# Side-chain preferences at a helical site on a phage protein

The target is a phage protein from a bacterial source, possibly one domain of a longer chain. Its site is a mostly helical surface where hydrophobic side chains lie among charged ones.

Target sequence: MELHELVIEMKLLERRLTLYEEKYGILSEDFYEALMAGKLSRFDEYDETRTDFTRWKGIYETWKRRKKEYDQKLKQQEITEVLRFQPAY

The starting design is a 93-residue minibinder: SRAELTAEAKAELEEFEAVALERFKDTPFLTRLTALVQLAIMYVEVLEEDPEADGVVINRILEDDDDTPEVEEFKRELLEKLRRHVERIRAAR

Folding the sequences together gives this model.
Amino acid sequence: MELHELVIEMKLLERRLTLYEEKYGILSEDFYEALMAGKLSRFDEYDETRTDFTRWKGIYETWKRRKKEYDQKLKQQEITEVLRFQPAY
Amino acid sequence: SRAELTAEAKAELEEFEAVALERFKDTPFLTRLTALVQLAIMYVEVLEEDPEADGVVINRILEDDDDTPEVEEFKRELLEKLRRHVERIRAAR
Repeated sequence: MELHELVIEMKLLERRLTLYEEKYGILSEDFYEALMAGKLSRFDEYDETRTDFTRWKGIYETWKRRKKEYDQKLKQQEITEVLRFQPAY
Repeated sequence: SRAELTAEAKAELEEFEAVALERFKDTPFLTRLTALVQLAIMYVEVLEEDPEADGVVINRILEDDDDTPEVEEFKRELLEKLRRHVERIRAAR
């Protein structure tokens, strides 16, 4: 997968992460840490948070995998070779 | 209208996500599959604004090769639904 395709996908995932961050008032990294530590289990009794937290977890984990791919690809290439730029003339 | 077709697509994809929440409950696939449906919904939203938007999400639906037959069937169903809705939205202008 090319670097710019990873950027497109990651930015799409970030738009959804922002929705949950704004709805619940914490950043995704802090949400994920609390979720994986088992601190949010009382919210399983509510349909809304159970569904939202499942979605949020999955989107954040996907974003992390894509970020890792991005970082690995960028290390293997020169940034001058991967920038999308075309002079206007 | 494109707005109506987009709303129909999102509603069907959300209903399909509910299938994943029940069918794959307590499995390691649940969060990954719900994320795939959410990506499809987000792509439909982008397509409403830009009918020529890059379809990279469609290619991602089939990329994982450690799937069970049940997961593969779910992904195939998702892809069929997504392709149908994309075709309708693009045709609406």

All structures and outcomes described here are computed predictions, untested by experiment.

The binder's second helix runs across target L12, L13, G58 and I59, with R16 and R55 nearby. Its first helix reaches R55, and its third meets M1, E5 and E9. Each round applies binder replacements to the running best, initially the starting design, and is compared with it.

## The edge around target T54 and R55

Round 1 introduces T34V, and affinity will probably increase. The threonine on the binder's second helix only grazes target T54 and R55, whereas valine rests against both. Exchanging a hydroxyl for a methyl plausibly suits the nonpolar parts of those side chains. T34V is carried forward.

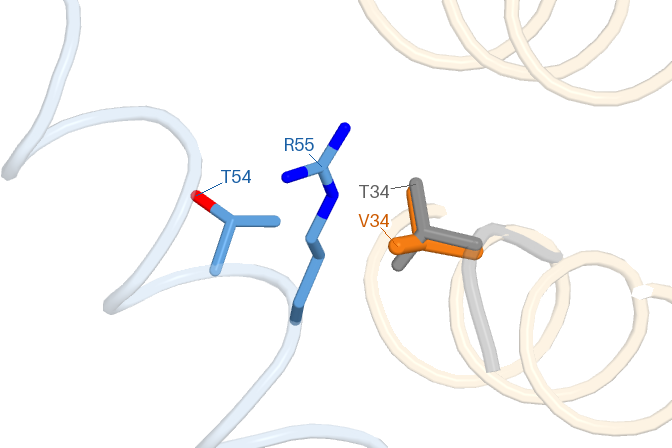
T34V beside target T54 and R55, with the old side chain gray, the new one orange and target residues blue. Here and below, any dashes link polar atoms that lie close in one sampled model; the discussion ignores those that don't recur across predictions.

In round 2, scoring places E17R/V34A/D64G far below the running best. No reliable binding arrangement emerges, so the new contacts are unknown. Binder E17 and D64 had formed salt bridges with target R55 and R66, respectively. Losing both while shortening V34 could explain the result.

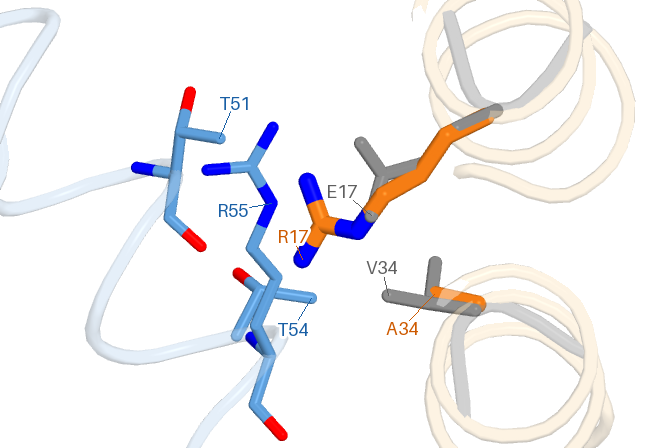
V34A and E17R laid onto the earlier design's pose, near target T51, T54 and R55.

## The second helix and its surroundings

Round 3, V46H, is predicted to leave binding about as it is. Valine skims target L12 and R15, while histidine lies against L12. Elsewhere, binder T31 loses a hydrogen bond to target E61, perhaps offsetting the gain. The replacement is not kept.

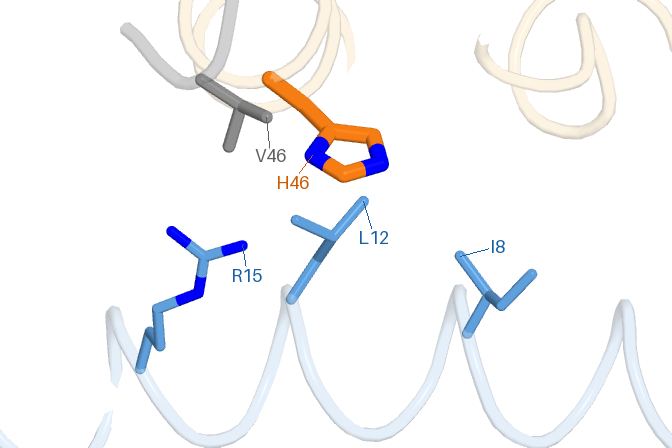
V46H with target I8, L12 and R15.

After R32N in round 4, modelled binding remains comparable. Asparagine hydrogen-bonds to target R65, which the arginine scarcely reached. An exposed hydrogen bond competes with water and may add little. The running best stands.

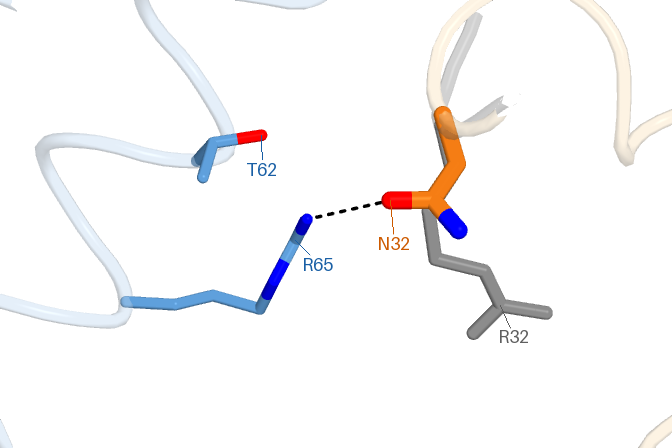
R32N with target T62 and R65.

With A35R/Q38S/E49Q in round 5, affinity will probably fall sharply. The model cannot settle on a bound position. Binder A35 had fitted against target G58 and I59, where arginine may be too bulky. Serine is probably too short to reproduce binder Q38's hydrogen bond to target R16, while binder E49 had no lasting contact.

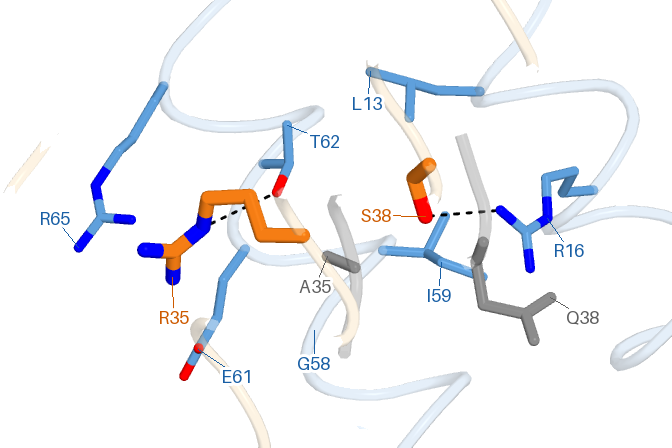
A35R and Q38S near target R16, G58, I59 and T62.

Scoring of R32N/M42S/V46H in round 6 places it above the running best. N32 and H46 repeat their earlier contacts. Methionine at binder position 42 had covered target L12, L13 and R16. Serine gives up L13 but hydrogen-bonds to the L12 backbone. Binder Y43 now meets L12, and binder Q38 gains a hydrogen bond to target Y20.

Since the other replacements were each neutral alone, M42S is the likely contributor, perhaps by letting the helix sit closer, although it may need its partners. All three are carried forward.

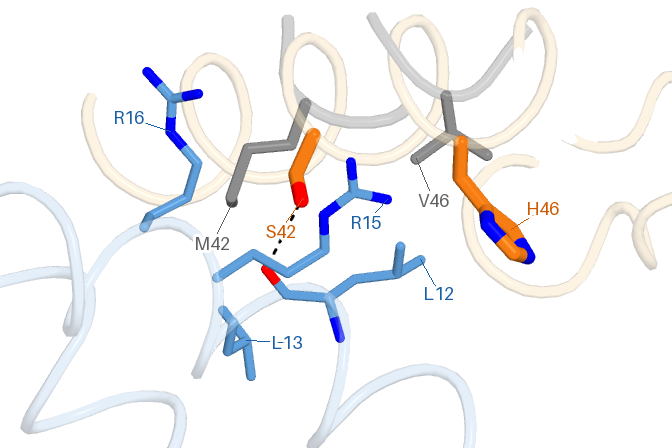
M42S and V46H with target L12, L13, R15 and R16.

Round 7, A35R/Q38T/R60M, greatly weakens predicted binding, and the binder shifts on the target. Its R35 pairs with target E9 but approaches the like charges of R65 and R66. Threonine loses Q38's hydrogen bonds to target R16 and Y20, and methionine loses R60's salt bridges to target E9 and E69. The new ion pair apparently cannot compensate.

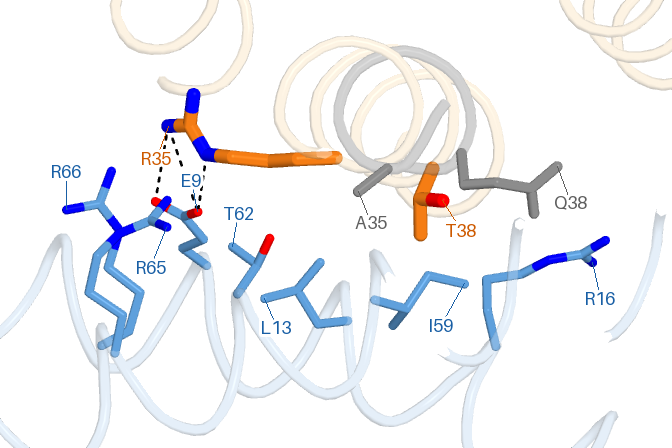
Q38T and A35R among target E9, R16, I59, R65 and R66.

After V34F/Q38D/I41E in round 8, modelled binding deteriorates severely, with no dependable placement of the binder. Phenylalanine may crowd the spot where valine met target R55. The acids at binder positions 38 and 41 might seem to suit nearby target R16, but aspartate lacks glutamine's reach, and charges are costly to bury.

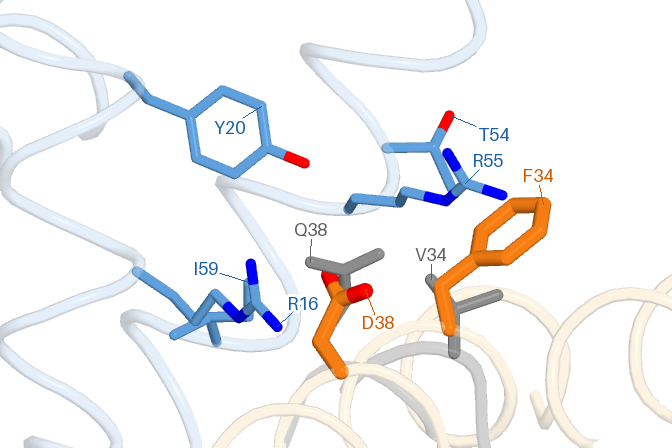
Q38D and V34F near target R16, Y20, T54 and R55.

## The first helix and the flanking contacts

With T6I in round 9, affinity will probably stay put. Neither side chain at this first-helix position keeps contact with the target, and binder V56's loss of contact with target I8 appears to matter little. T6I is set aside.

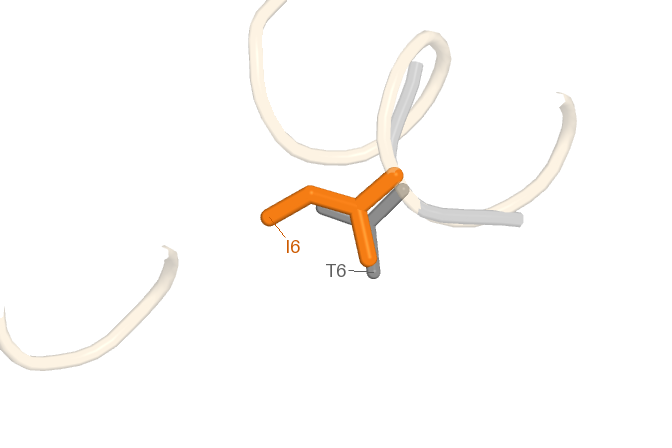
T6I, with no target residue close enough to be drawn.

Round 10's L21F/S42N/E45D/R60L scores far below the running best. Binder F21 meets target T51 and T54 more fully than leucine did, but the other replacements all give something up. N42 loses the hydrogen bond to the target's L12 backbone, the shorter D45 loses the salt bridge to R16, and L60 cannot pair with E9 or E69. These polar losses probably outweigh the added packing.

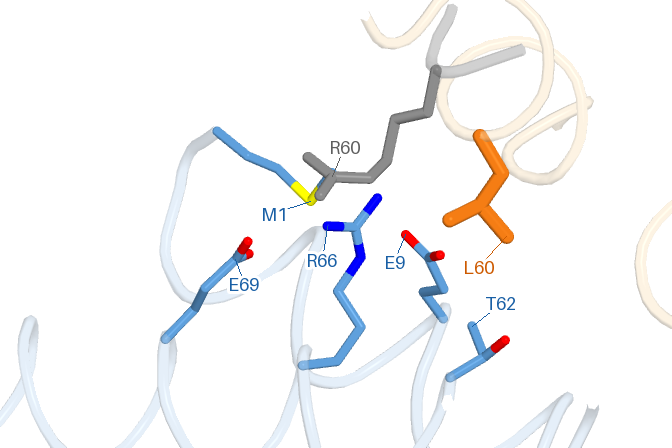
R60L with target M1, E9, T62, R66 and E69.

Round 11, Y43W, is expected to leave binding essentially unchanged. Both rings lie against target L12, so the larger one seems to add nothing useful. Tyrosine stays.

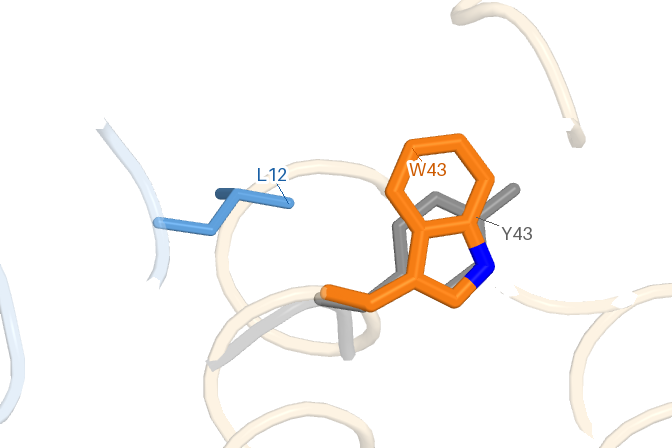
Y43W beside target L12.

After T31D/N32Q/Q38L/R60N in round 12, predicted binding deteriorates markedly. Binder D31 gains a salt bridge to target K57 but sits near the similarly charged E61. Glutamine at 32 loses the hydrogen bond to target R65, and leucine at 38 cannot hydrogen-bond through its side chain. Binder N60 offers target E9 only a hydrogen bond in place of arginine's salt bridges. Binder E45 also loses target R16, so the cost is probably shared.

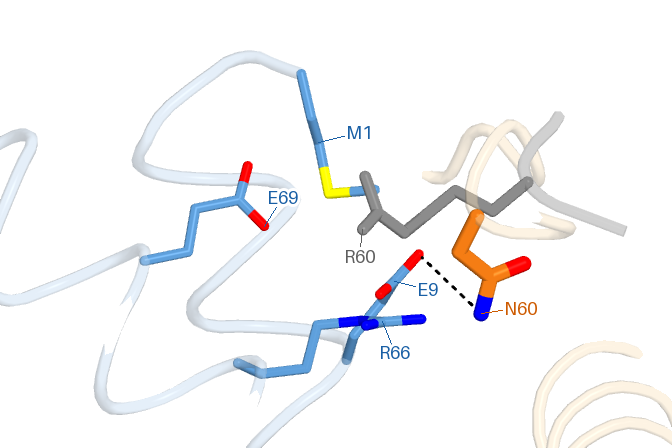
R60N with target M1, E9, R66 and E69.

With L30F/D54K/E63R in round 13, affinity will probably decrease. Binder F30 meets target T54 as leucine did. In the binder's loops, K54 removes a like-charge approach to target E5 and hydrogen-bonds to H4, but loses contact with I8. Binder R63 forfeits the salt bridge to target R66. These mixed changes identify no single cause.

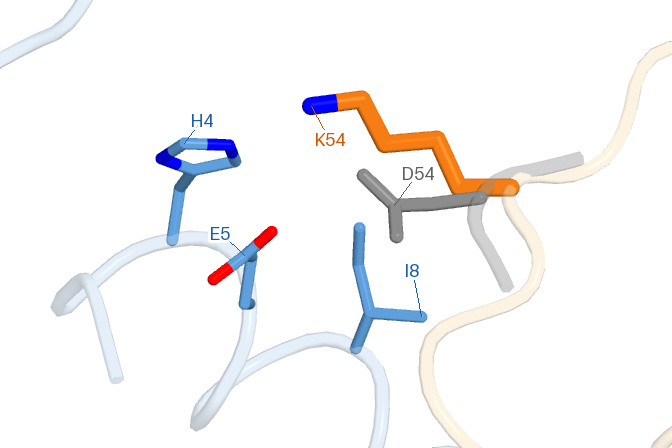
D54K with target H4, E5 and I8.

## Contacts along target R55 to T62 and L12 to R16

Scoring of E17D/A35S/E63S/V71A in round 14 places it above the running best. Binder D17 keeps the salt bridge to target R55. Serine at 35 stays against target G58 and trades contact with I59 for a hydrogen bond to T62. Binder L21 settles against target T51 and T54, although binder Q38 loses target Y20 and R55.

Binder A71 has no lasting contact, and S63 gives up the salt bridge to target R66, which therefore seems dispensable. The small polar S35 is a plausible source of the gain, but it is not tested alone. All four replacements are carried forward.

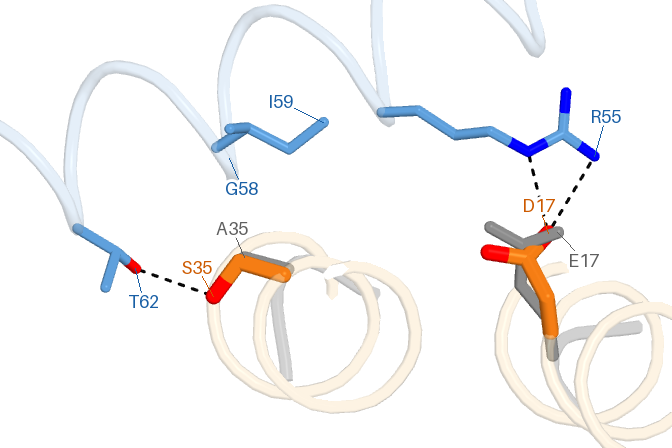
A35S and E17D with target R55, G58, I59 and T62.

Round 15, N32H/S42M/H46V, greatly weakens predicted binding. Binder H32 still hydrogen-bonds to target R65. Restoring methionine and valine, however, removes the backbone hydrogen bond to target L12 and loosens the packing there, and binder Y43 loses L12 too. This mirrors round 6 and supports the inference that a small residue at 42 lets its neighbors close around that leucine.

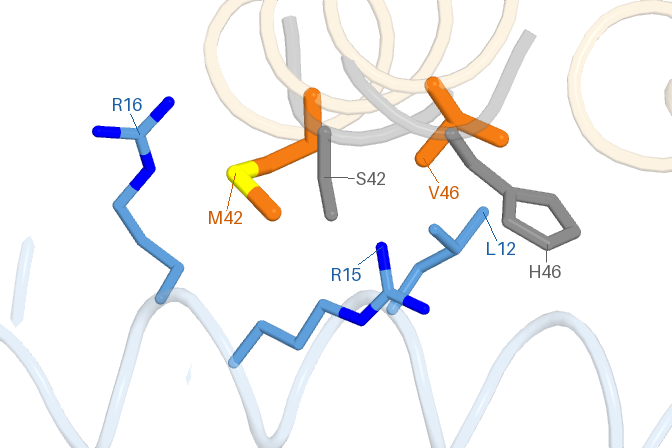
S42M and H46V with target L12, R15 and R16.

## The third helix and the target's amino terminus

After Q38M/Y43R/V56A/R60M in round 16, modelled binding deteriorates. Binder R43 still meets target L12, while A56 loses target M1. The methionines preserve packing but give up Q38's hydrogen bond to target R16 and R60's salt bridges to target E9 and E69. New salt bridges from binder D50 and E52 to target R84 apparently do not make up the difference.

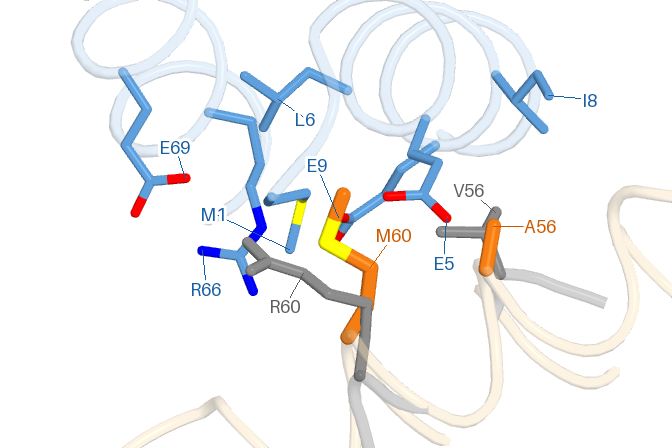
R60M and V56A near target M1, E5, E9, R66 and E69.

With V56L in round 17, affinity will probably remain about the same. Leucine keeps contact with target E5 but loses M1, suggesting some tolerance at this edge. Valine is retained.

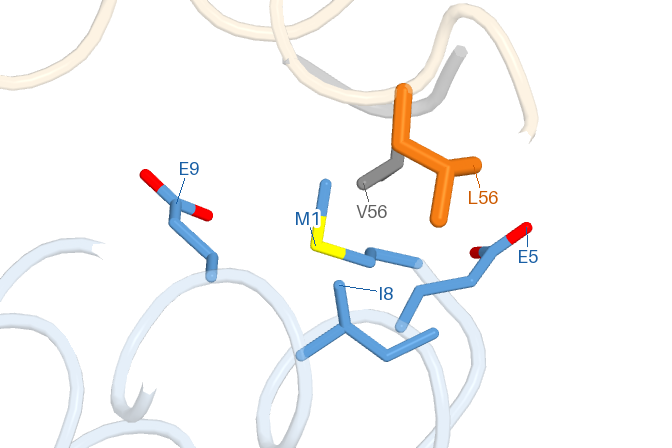
V56L with target M1, E5, I8 and E9.

## What the target asks of a binder

The overall best is the round 14 design, carrying E17D/R32N/T34V/A35S/M42S/V46H/E63S/V71A. It is predicted to bind far better than the start, with a confidently modelled interface.

Final sequence: SRAELTAEAKAELEEFDAVALERFKDTPFLTNLVSLVQLAISYVEHLEEDPEADGVVINRILSDDDDTPEAEEFKRELLEKLRRHVERIRAAR

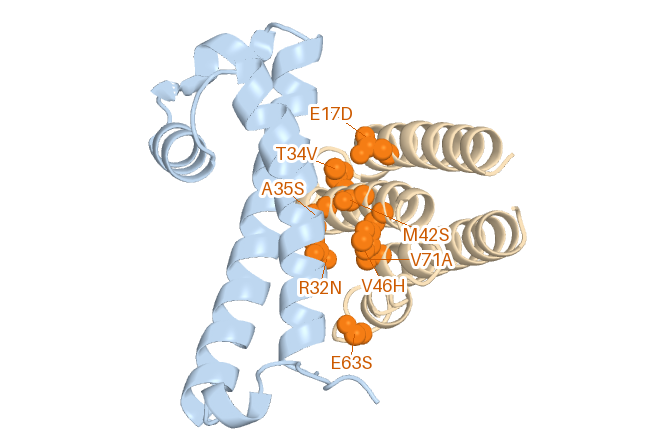
The final complex, with the target pale blue, the binder pale orange and side chains that differ from the start as orange spheres.

The predictions favor a close-fitting second helix. Binder position 34 prefers valine to threonine beside target R55, the only gain traced to a single replacement. Small residues suit positions 35 and 42, where serines hydrogen-bond to target T62 and the L12 backbone. Binder L39, Y43 and H46 surround target L12, with tryptophan also tolerated at 43.

Around this core, the model favors polar groups of matching reach and charge: an acid at binder 17 for target R55, glutamine at 38 and glutamate at 45 for R16, and arginine at 60 for E9 and E69. Every variant that replaces Q38 or R60 fares worse, though always with other replacements present.

The predictions argue against arginine at 35, a return to methionine at 42, and trading these polar contacts for hydrophobic packing alone. Extra bulk at 43 or 56 brings no expected gain.